Student: We're working on a nanobody against a type II toxin-antitoxin system RelE/ParE family toxin from Pasteurellaceae. I have two sequences.

Target, the toxin: MKNWSTNFIPKPVELSLRAQNNINAILDSVYQYTSFVSTPQKLMQEFTVAFERIGLLPKGGRLQDDGTRMTFCRHYRIIYKEFDDKIVIVTVVHSKRRYPQPE

Starting design, the nanobody: QVQLQESGGGLVQPGGSLRLSCAASGLYLFLFPASWYRQAPGKERELVATTSSFSGSTQYADSVKGRFTISRDNAKNTVSLQMNSLKPEDTAVYYCNLRFVSGDDVEHYWGQGTQVTVSS

The two are predicted to dock like this:
């Protein structure tokens, strides 16, 4: 008997209000000025895949000086923080137009 | 401003089926864990089904497992509850719920609710 009704899943990934607002703005504006990247639905799917990956491999992103981690989805940086029971996506921002140049 | 609107409730005979739908405006539903809750008269509101934001995992109350199915349609910005093999004890107001983090707190958006009545 192996069918447990409990959650045996990777750490849940949740978005801060800031990250939600970031993604809403990104999706709302994608058609207007970045139409050559992807439609809103395709980008939603790619964010979903990126957040799933973060839940499976929380330590896969680059550790930052402030204890957050960073990874990419297309042209967007995803900044997140791992807690004992969850991962919180803190912010999602467009990468610099130049190639990533961390300080 | 975020709004959640449930639909699909009504009167149905035992053994029947209903499909509830929750449409969101002012946000993209795929960003949030989504749940259905229900509250029968004189009882506490209880979790019925939940689906994760990103893993597609689902969880159900034991009383509805095998009969109810939660699903999302990200293109329509909706979450739905397919309810089969309905019983009188499923009679309740059903609420759509989204969970999110605000600062250090966990917050919820709630719909207004839709009545489901299972009766001969």
């Amino acid at each position: 008997m192996k069918n447990w009704s409990t959650n045996f899943i990777p750490k849940p990934v949740e978005l801060s209000l800031r990250a939600q607002n970031n993604i809403n703005a990104i999706l709302d504006s994608v058609y207007q000025y970045t139409s050559f990247v992807s439609t809103p639905q395709k980008l939603m799917q790619e964010f979903t895949v990126a957040f799933e990956r973060i839940g499976l491999l929380p330590k896969g992103g680059r550790l930052q000086d402030d204890g957050t981690r960073m990874t990419f989805c297309r042209h967007y940086r995803i900044i997140y923080k791992e807690f004992d029971d969850k991962i919180v996506i803190v912010t999602v921002v467009h990468s610099k137009r130049r190639y990533p140049q961390p300080e | 401003q975020v709004q959640l609107q449930e639909s699909g409730g009504g009167l149905v005979q035992p053994g029947g089926s209903l499909r509830l739908s929750c449409a969101a405006s002012g946000l993209y539903l795929f960003l949030f864990p989504a749940s259905w809750y229900r509250q029968a008269p004189g009882k506490e509101r209880e979790l019925v089904a939940t689906t994760s934001s990103f893993s597609g995992s689902t969880q159900y109350a034991d009383s509805v497992k095998g009969r109810f199915t939660i699903s999302r349609d990200n293109a329509k910005n909706t979450v739905s509850l397919q309810m089969n093999s309905l019983k009188p004890e499923d009679t309740a107001v059903y609420y759509c719920n989204l969970r999110f983090v605000s600062g250090d707190d966990v917050e919820h958006y709630w719909g207004q609710g839709t009545q489901v009545t299972v009766s001969s």

What does the site look like?

Tutor: Mostly greasy, with a polar and charged rim. The toxin's helices offer Leu27, Met44, Thr48 and Phe51, with Gln20, Asn24, Asp28 and Glu52 around them. Its strands add Val13, Glu14 and Leu15. In the starting design, CDR1 supplies Tyr28, Phe30, Leu31 and Phe32, CDR2 supplies Phe54, and CDR3 supplies Arg99, which forms a salt bridge with toxin Glu14, plus Phe100 and Val101. Keep in mind that every structure and every binding effect we discuss is a computer prediction, not a laboratory measurement. Each mutation is tried on the best design so far, which we'll call the template.

Student: Step 1 is Phe30Ile. In CDR1, Phe30 sits against toxin Leu27 and Met44. What happens?

Tutor: The mutation is predicted to diminish binding strongly, and the template stays as it was. The model no longer finds a pose it can trust. A likely reason is that isoleucine, smaller and without a ring, fills the space beside Leu27 and Met44 less well, at least in this template.

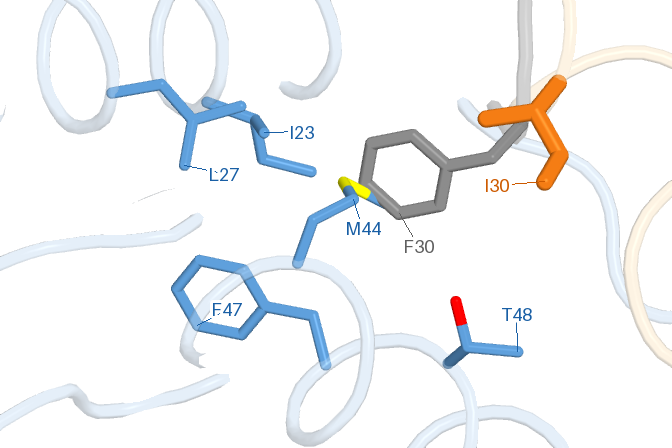
Step 1, Phe30Ile, with the old side chain in gray, the new one in orange, and toxin residues Ile23, Leu27, Met44, Phe47 and Thr48 in blue. Each close-up shows one of several predicted models, with close polar atoms joined by dashes; the discussion ignores those that don't recur across predictions.

Student: Step 2 is Leu29Ile, next door in CDR1. Leu29 has no lasting contact with the toxin. Does the change matter?

Tutor: The predicted effect is positive, so Ile29 joins the template. Yet Ile29 doesn't touch the toxin either. The one new contact is elsewhere, between the nanobody's framework Ala75 and toxin Gln41. That hardly explains the gain; an indirect effect on the loop is possible, but the contacts don't show one.

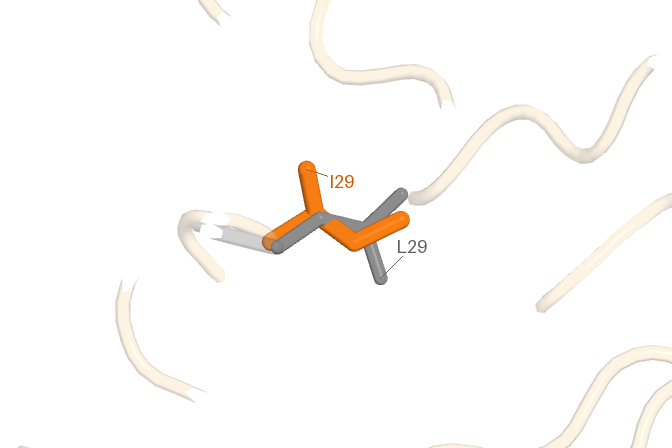
Step 2, Leu29Ile, where no toxin residue is close enough to be drawn.

Student: Step 3 is Leu27Ser, at the start of CDR1. Leu27 only grazes toxin Asn24.

Tutor: This one is predicted to destabilize the complex severely, and the template is unchanged. No trustworthy pose remains. Serine is smaller and polar, so the loss of a greasy side chain probably matters, even though Leu27 makes so little direct contact.

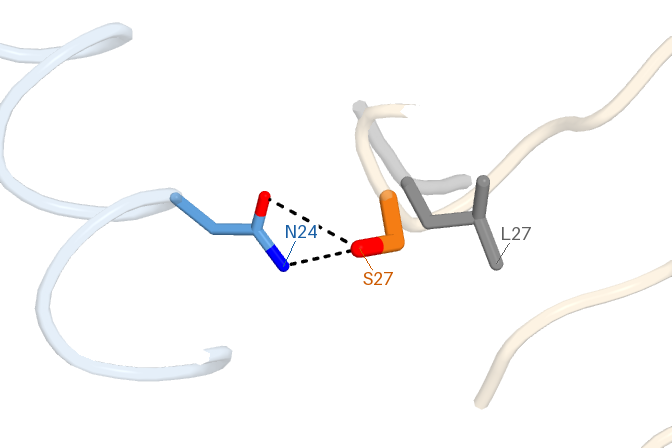
Step 3, Leu27Ser, with toxin residue Asn24.

Student: Step 4 combines Ser53Ala in CDR2 with Val101Ile and Val106Ile in CDR3. Ser53 brushes toxin Val13. Val101 rests on Glu14, and its backbone hydrogen-bonds with the backbone of Leu17. Val106 has no lasting contact.

Tutor: Together they are predicted to boost binding, and all three enter the template. Ile101 keeps the old contacts and adds toxin Lys86, plausibly because its side chain is larger. Ala53 and Ile106 make no lasting contact, and nothing here separates the three contributions.

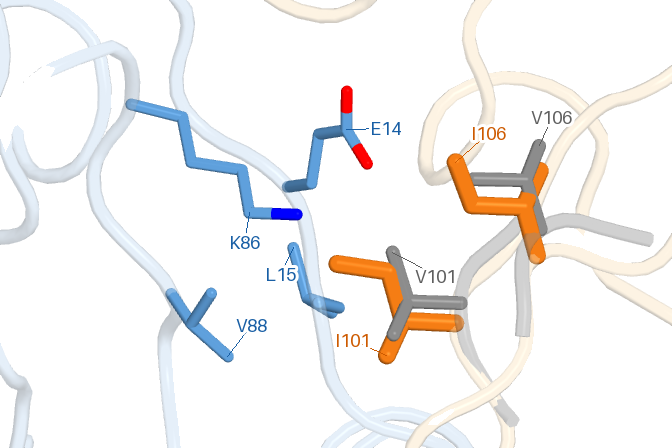
Step 4, showing Val101Ile and Val106Ile, with toxin residues Glu14, Leu15, Lys86 and Val88.

Student: Step 5 is Tyr28Trp, Ile29Leu and Phe32Tyr, all in CDR1. Tyr28 now touches toxin Asn24, Leu27 and Tyr31 and hydrogen-bonds to Asp28. Phe32 lies on Gln20. Ile29 touches nothing, and its mutation reverses step 2.

Tutor: The predicted effect is strongly negative, and the template stands. The pose is lost, so there are no new contacts to read. Undoing step 2 may contribute, but the trio can't be untangled from this result.

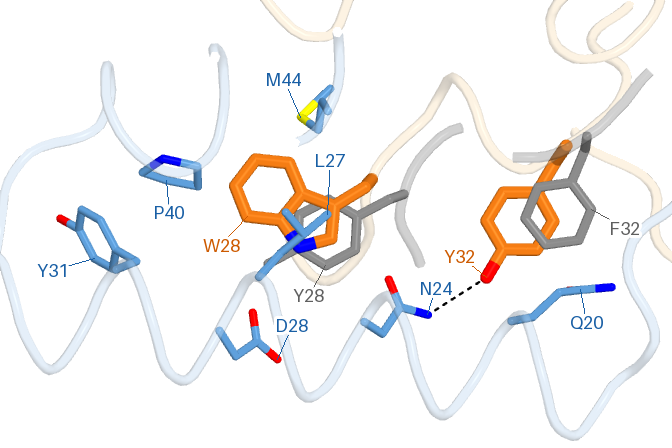
Step 5, showing Tyr28Trp and Phe32Tyr, with toxin residues Gln20, Asn24, Leu27, Asp28, Tyr31, Pro40 and Met44.

Student: Step 6 is Phe30Tyr, Phe54Met and Ile101Met. Phe30 still meets toxin Leu27 and Met44. Phe54, in CDR2, covers Val13, Leu15, Thr48, Phe51 and Glu52. Ile101 touches Glu14 and Lys86 and keeps its backbone bond with Leu17.

Tutor: The set is predicted to diminish binding sharply, so none of it is kept. The model gives no dependable pose. Methionine lacks the ring that Phe54 lays over a largely greasy patch, which may be part of the trouble, but no single mutation can be blamed.

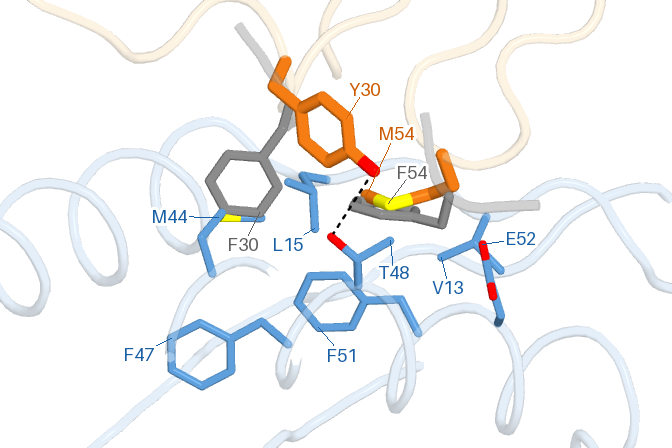
Step 6, showing Phe54Met and Phe30Tyr, with toxin residues Val13, Leu15, Met44, Phe47, Thr48, Phe51 and Glu52.

Student: Step 7 is Tyr28Glu alone. Tyr28 has the contacts we listed at step 5, including the hydrogen bond to toxin Asp28.

Tutor: It is predicted to destabilize the complex badly, and the template holds. This time the mutation stands alone, so the loss belongs to it. Glutamate gives up the aromatic ring and brings a negative charge close to the toxin's own negative Asp28, so repulsion is a reasonable inference.

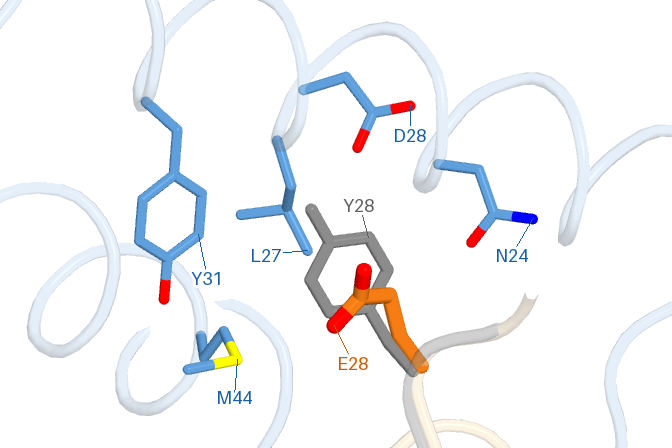
Step 7, Tyr28Glu, laid onto the earlier design's pose, with toxin residues Asn24, Leu27, Asp28, Tyr31 and Met44.

Student: Step 8 is Phe30Leu, Phe54Tyr and Ser55Val. The two phenylalanines have the same contacts as in step 6, and Ser55 in CDR2 just reaches toxin Glu52.

Tutor: Binding is predicted to drop steeply, and the template is kept. Again the pose dissolves. Tyr54 would carry a polar hydroxyl into mostly greasy surroundings, which may be unwelcome, but the other two changes could be responsible as well.

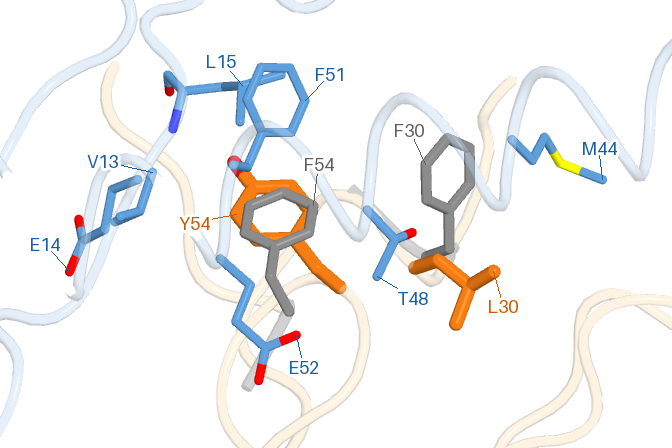
Step 8, showing Phe54Tyr and Phe30Leu, laid onto the earlier design's pose, with toxin residues Val13, Glu14, Leu15, Met44, Thr48, Phe51 and Glu52.

Student: Step 9 is Phe30Lys, on its own. The old ring is the one against toxin Leu27 and Met44.

Tutor: The predicted effect is strongly negative, and the template doesn't change. No reliable pose survives. Lysine puts a positive charge where the neighbors are greasy, a poor match in all likelihood.

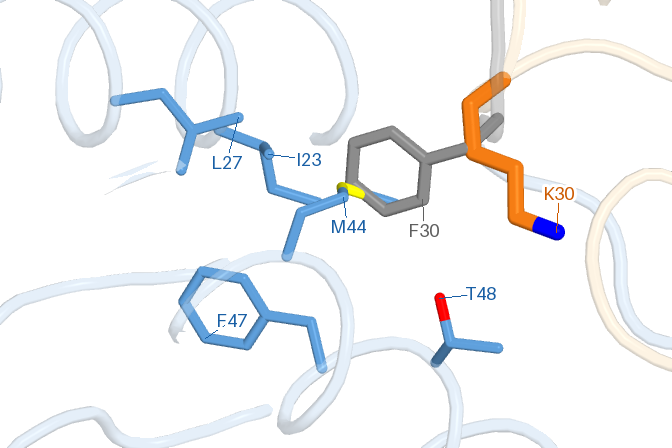
Step 9, Phe30Lys, with toxin residues Ile23, Leu27, Met44, Phe47 and Thr48.

Student: Step 10 is Tyr28Phe, Phe54Gln and Ser102Arg. Tyr28 and Phe54 keep the contacts already described, and Ser102 in CDR3 lightly touches toxin Leu17.

Tutor: This combination is predicted to diminish binding by a wide margin, and it is dropped. The pose can't be trusted. Glutamine is polar and has no ring, so it probably suits Phe54's patch poorly. How much each mutation costs remains unknown.

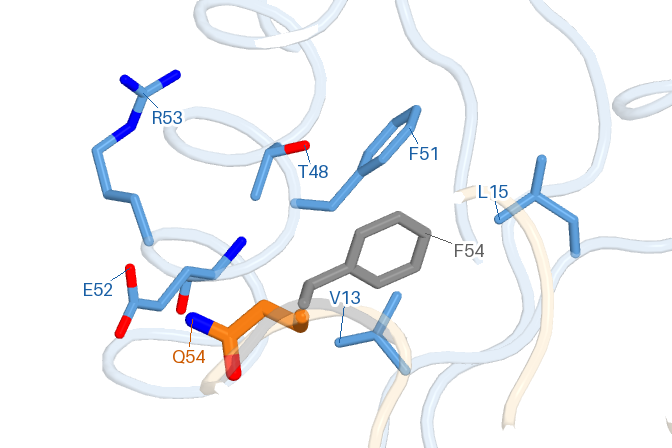
Step 10, showing Phe54Gln, laid onto the earlier design's pose, with toxin residues Val13, Leu15, Thr48, Phe51, Glu52 and Arg53.

Student: Step 11 is Tyr28Trp, Phe32Tyr and Ile101Gly. Tyr28 touches toxin Asn24, Leu27 and Tyr31 and bonds to Asp28. Phe32 lies on Gln20, and Ile101 meets Glu14 and Lys86, with its backbone bonded to Leu17.

Tutor: Together they are predicted to boost binding greatly, and all three enter the template. Trp28 keeps Tyr28's contacts, adds Pro40 and Met44, and gains a backbone hydrogen bond to Asn24. Tyr32 stays on Gln20 and hydrogen-bonds to Asn24. Gly101 gives up the old contacts, but its backbone bonds to Gln20. Nearby, Leu31 gains a backbone bond to Gln20 and touches Asn24, Phe100 reaches Leu17, and Phe54 lets go of Glu52. Tyrosine's added hydroxyl plausibly helps on this polar edge, though the credit is shared.

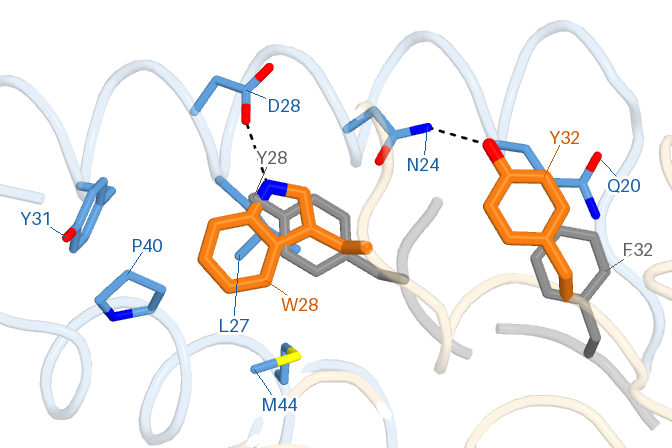
Step 11, showing Tyr28Trp and Phe32Tyr, with toxin residues Gln20, Asn24, Leu27, Asp28, Tyr31, Pro40 and Met44.

Student: Step 12 is Ser55Lys, Arg99Ile and Gly101Asp. Ser55 grazes toxin Glu52, Arg99 holds the salt bridge with Glu14, and Gly101's backbone bonds to Gln20.

Tutor: The trio is predicted to destabilize the complex heavily, so the template remains. No firm pose is left. Arg99Ile removes the positive partner of Glu14, and Gly101Asp adds a negative charge to the same loop. That shift in charge is a likely cause, but not a proven one.

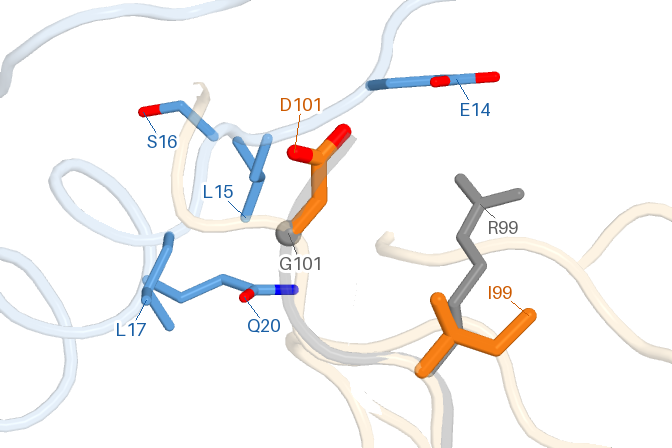
Step 12, showing Gly101Asp and Arg99Ile, laid onto the earlier design's pose, with toxin residues Glu14, Leu15, Ser16, Leu17 and Gln20.

Student: Step 13 is Trp28Gln, Phe30Leu and Gly101Arg. Trp28 has its broad set of contacts from step 11, Phe30 touches toxin Leu27 and Met44, and Gly101 has its backbone bond to Gln20.

Tutor: A large loss of binding is predicted, and nothing is carried forward. The model can't place the nanobody with confidence. Two aromatic side chains vanish from CDR1 at once, which may be costly, but Arg101 could matter too.

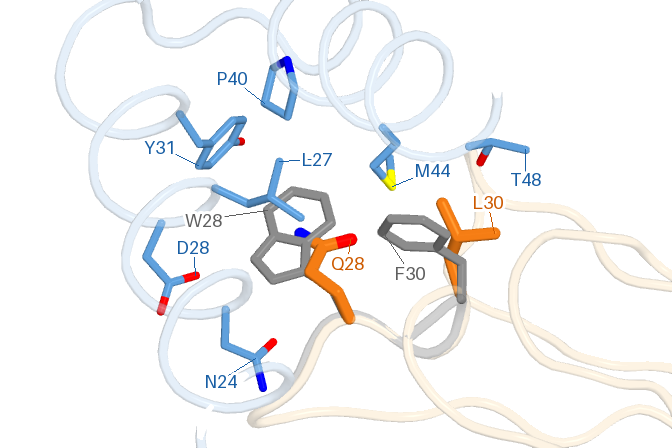
Step 13, showing Trp28Gln and Phe30Leu, laid onto the earlier design's pose, with toxin residues Asn24, Leu27, Asp28, Tyr31, Pro40, Met44 and Thr48.

Student: Step 14 is Leu31Phe alone. Leu31 nestles against toxin Leu15, Ile23 and Asn24, and its backbone bonds to Gln20.

Tutor: The predicted effect is strongly negative, and the template stays. Here the contacts seem to point the other way: Phe31 keeps Leu15, Ile23 and the backbone bond, loses Asn24, and adds Leu27, Met44, Phe47 and Phe51. Meanwhile, neighboring Phe30 loses Leu27. Perhaps the bulkier ring crowds Phe30, but the contacts don't really account for so large a drop.

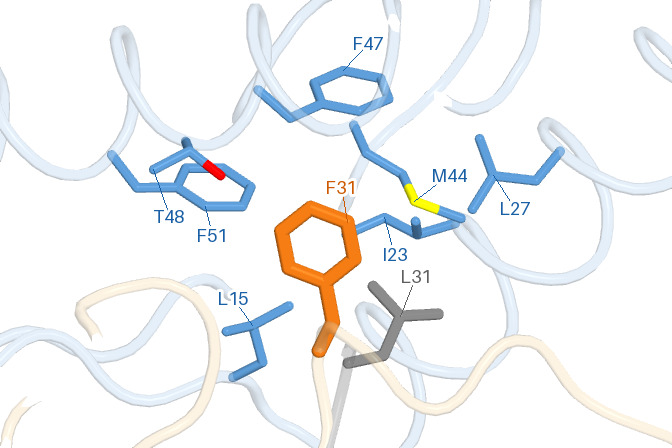
Step 14, Leu31Phe, with toxin residues Leu15, Ile23, Leu27, Met44, Phe47, Thr48 and Phe51.

Student: Step 15 is Tyr32Arg, Gly101Asp and Gly103Leu. Tyr32 lies on toxin Gln20 and bonds to Asn24, Gly101's backbone bonds to Gln20, and Gly103 skims Glu14 and Lys86.

Tutor: They are predicted to diminish binding severely, and the template is retained. The pose is lost again. Asp101 brings a negative charge into a loop close to toxin Glu14, a plausible problem here as in step 12, but both times it had company.

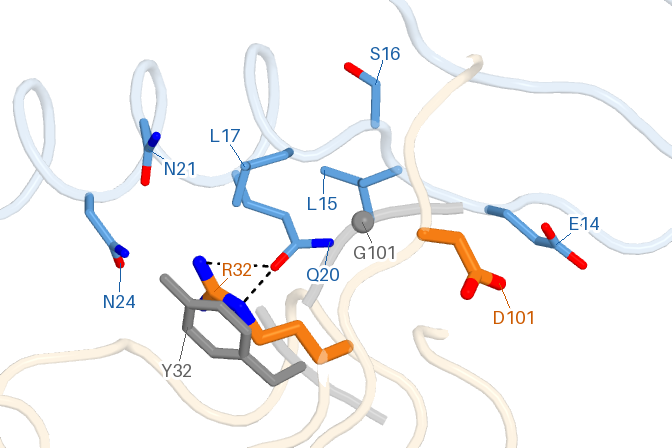
Step 15, showing Gly101Asp and Tyr32Arg, with toxin residues Glu14, Leu15, Ser16, Leu17, Gln20, Asn21 and Asn24.

Student: Step 16 is Trp28Tyr, Gly101Thr and Ile106Thr. Trp28 and Gly101 have the same contacts as before, and Ile106 touches nothing.

Tutor: The complex is predicted to be much less stable, and the template is unchanged. The nanobody shifts on the toxin. Tyr28 keeps most of Trp28's contacts, including the bond to Asp28, but loses Pro40 and the backbone bond to Asn24. Thr101 hydrogen-bonds to Glu14 in place of Gly101's backbone bond to Gln20. Leu31 loses its own bond to Gln20 and its contact with Asn24, while Tyr32 trades its bond to Asn24 for one to Gln20. The lost backbone bonds may explain the drop, but not which mutation starts it.

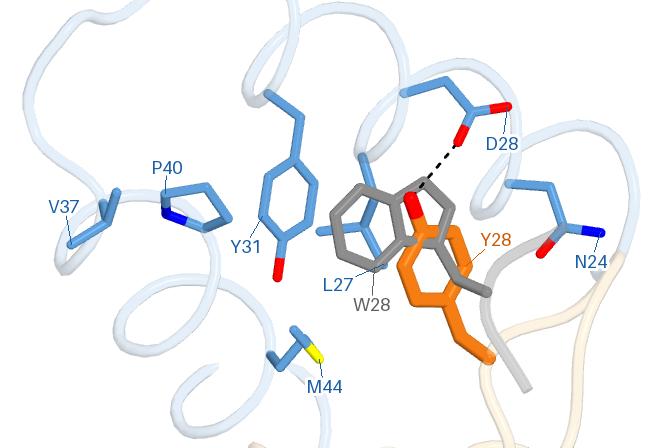
Step 16, showing Trp28Tyr, with toxin residues Asn24, Leu27, Asp28, Tyr31, Val37, Pro40 and Met44.

Student: Step 17 is Trp28Tyr by itself, from the same starting contacts.

Tutor: Binding is predicted to be essentially unchanged, so the template stays. Tyr28 keeps the backbone bond to Asn24 and still touches Asn24, Leu27 and Met44, but loses Tyr31, Pro40 and the bond to Asp28. Either aromatic side chain seems to serve. Trp28Tyr alone therefore doesn't account for step 16; the threonines, or the combination, must matter.

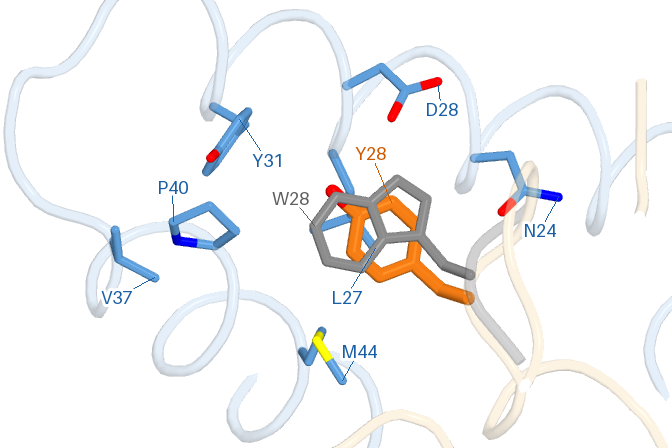
Step 17, Trp28Tyr, with toxin residues Asn24, Leu27, Asp28, Tyr31, Val37, Pro40 and Met44.

Student: Step 18 is Phe30Ile, the mutation from step 1, now on the newer template. Phe30 still touches toxin Leu27 and Met44.

Tutor: This time hardly any change is predicted, and the template keeps Phe30. Ile30 holds Met44 but loses Leu27. Around it, Leu31 swaps Leu15 for Gln20, Phe54 swaps Val13 for Phe47, and Arg99 gains a backbone bond to Gln20. These shifts may compensate in this template, as they evidently don't in the first.

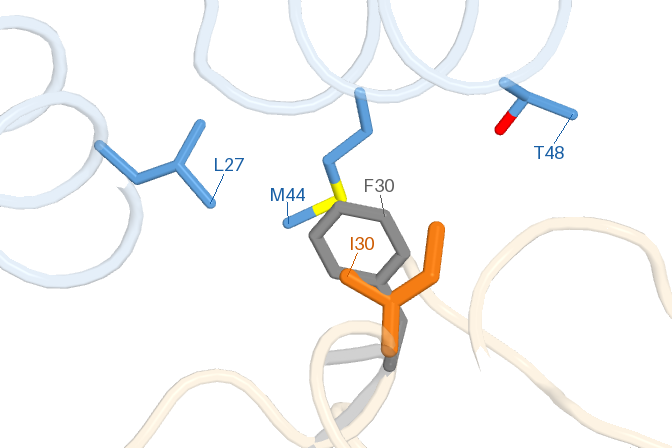
Step 18, Phe30Ile, with toxin residues Leu27, Met44 and Thr48.

Student: So which design ends up best?

Tutor: The template from step 11, which is predicted to bind far better than the starting design. It carries Tyr28Trp, Leu29Ile, Phe32Tyr, Ser53Ala, Val101Gly and Val106Ile.

Final design: QVQLQESGGGLVQPGGSLRLSCAASGLWIFLYPASWYRQAPGKERELVATTSAFSGSTQYADSVKGRFTISRDNAKNTVSLQMNSLKPEDTAVYYCNLRFGSGDDIEHYWGQGTQVTVSS

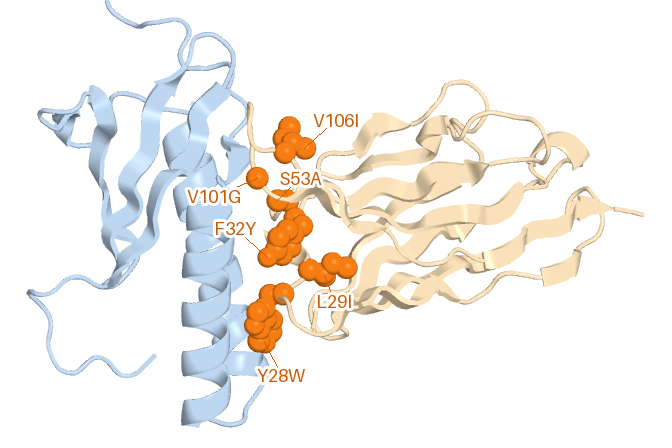
The whole final complex, with the toxin in pale blue, the nanobody in pale orange, and the side chains that differ from the start as orange spheres.

Student: What does this toxin want from a binder, then?

Tutor: The predictions favor a greasy, aromatic CDR1 with polar groups at its edge. Position 28 wants an aromatic side chain: tyrosine and tryptophan come out about equal, while glutamate alone is very costly. Position 30 suits phenylalanine; lysine alone fails, and isoleucine is tolerated only in the later template. Leucine is favored at 27 and 31, since Leu27Ser and Leu31Phe each fail alone, and isoleucine is favored at 29. Tyrosine at 32 can reach toxin Asn24, though it proved itself only alongside other mutations.

In CDR2, keep Phe54 on the greasy patch around toxin Val13, Leu15, Thr48 and Phe51. Methionine, tyrosine and glutamine all appear in failed sets, though never alone. In CDR3, keep Arg99 opposite toxin Glu14, and glycine at 101, where the backbone bonds to Gln20. Aspartate, arginine and threonine at 101 also fail only in company, so that advice is more tentative.

What to avoid is negative charge near toxin Asp28 and, more tentatively, near Glu14, as well as charged side chains against the greasy center. And retest a mutation when the template changes: Phe30Ile shows that its predicted effect can depend on the rest of the interface.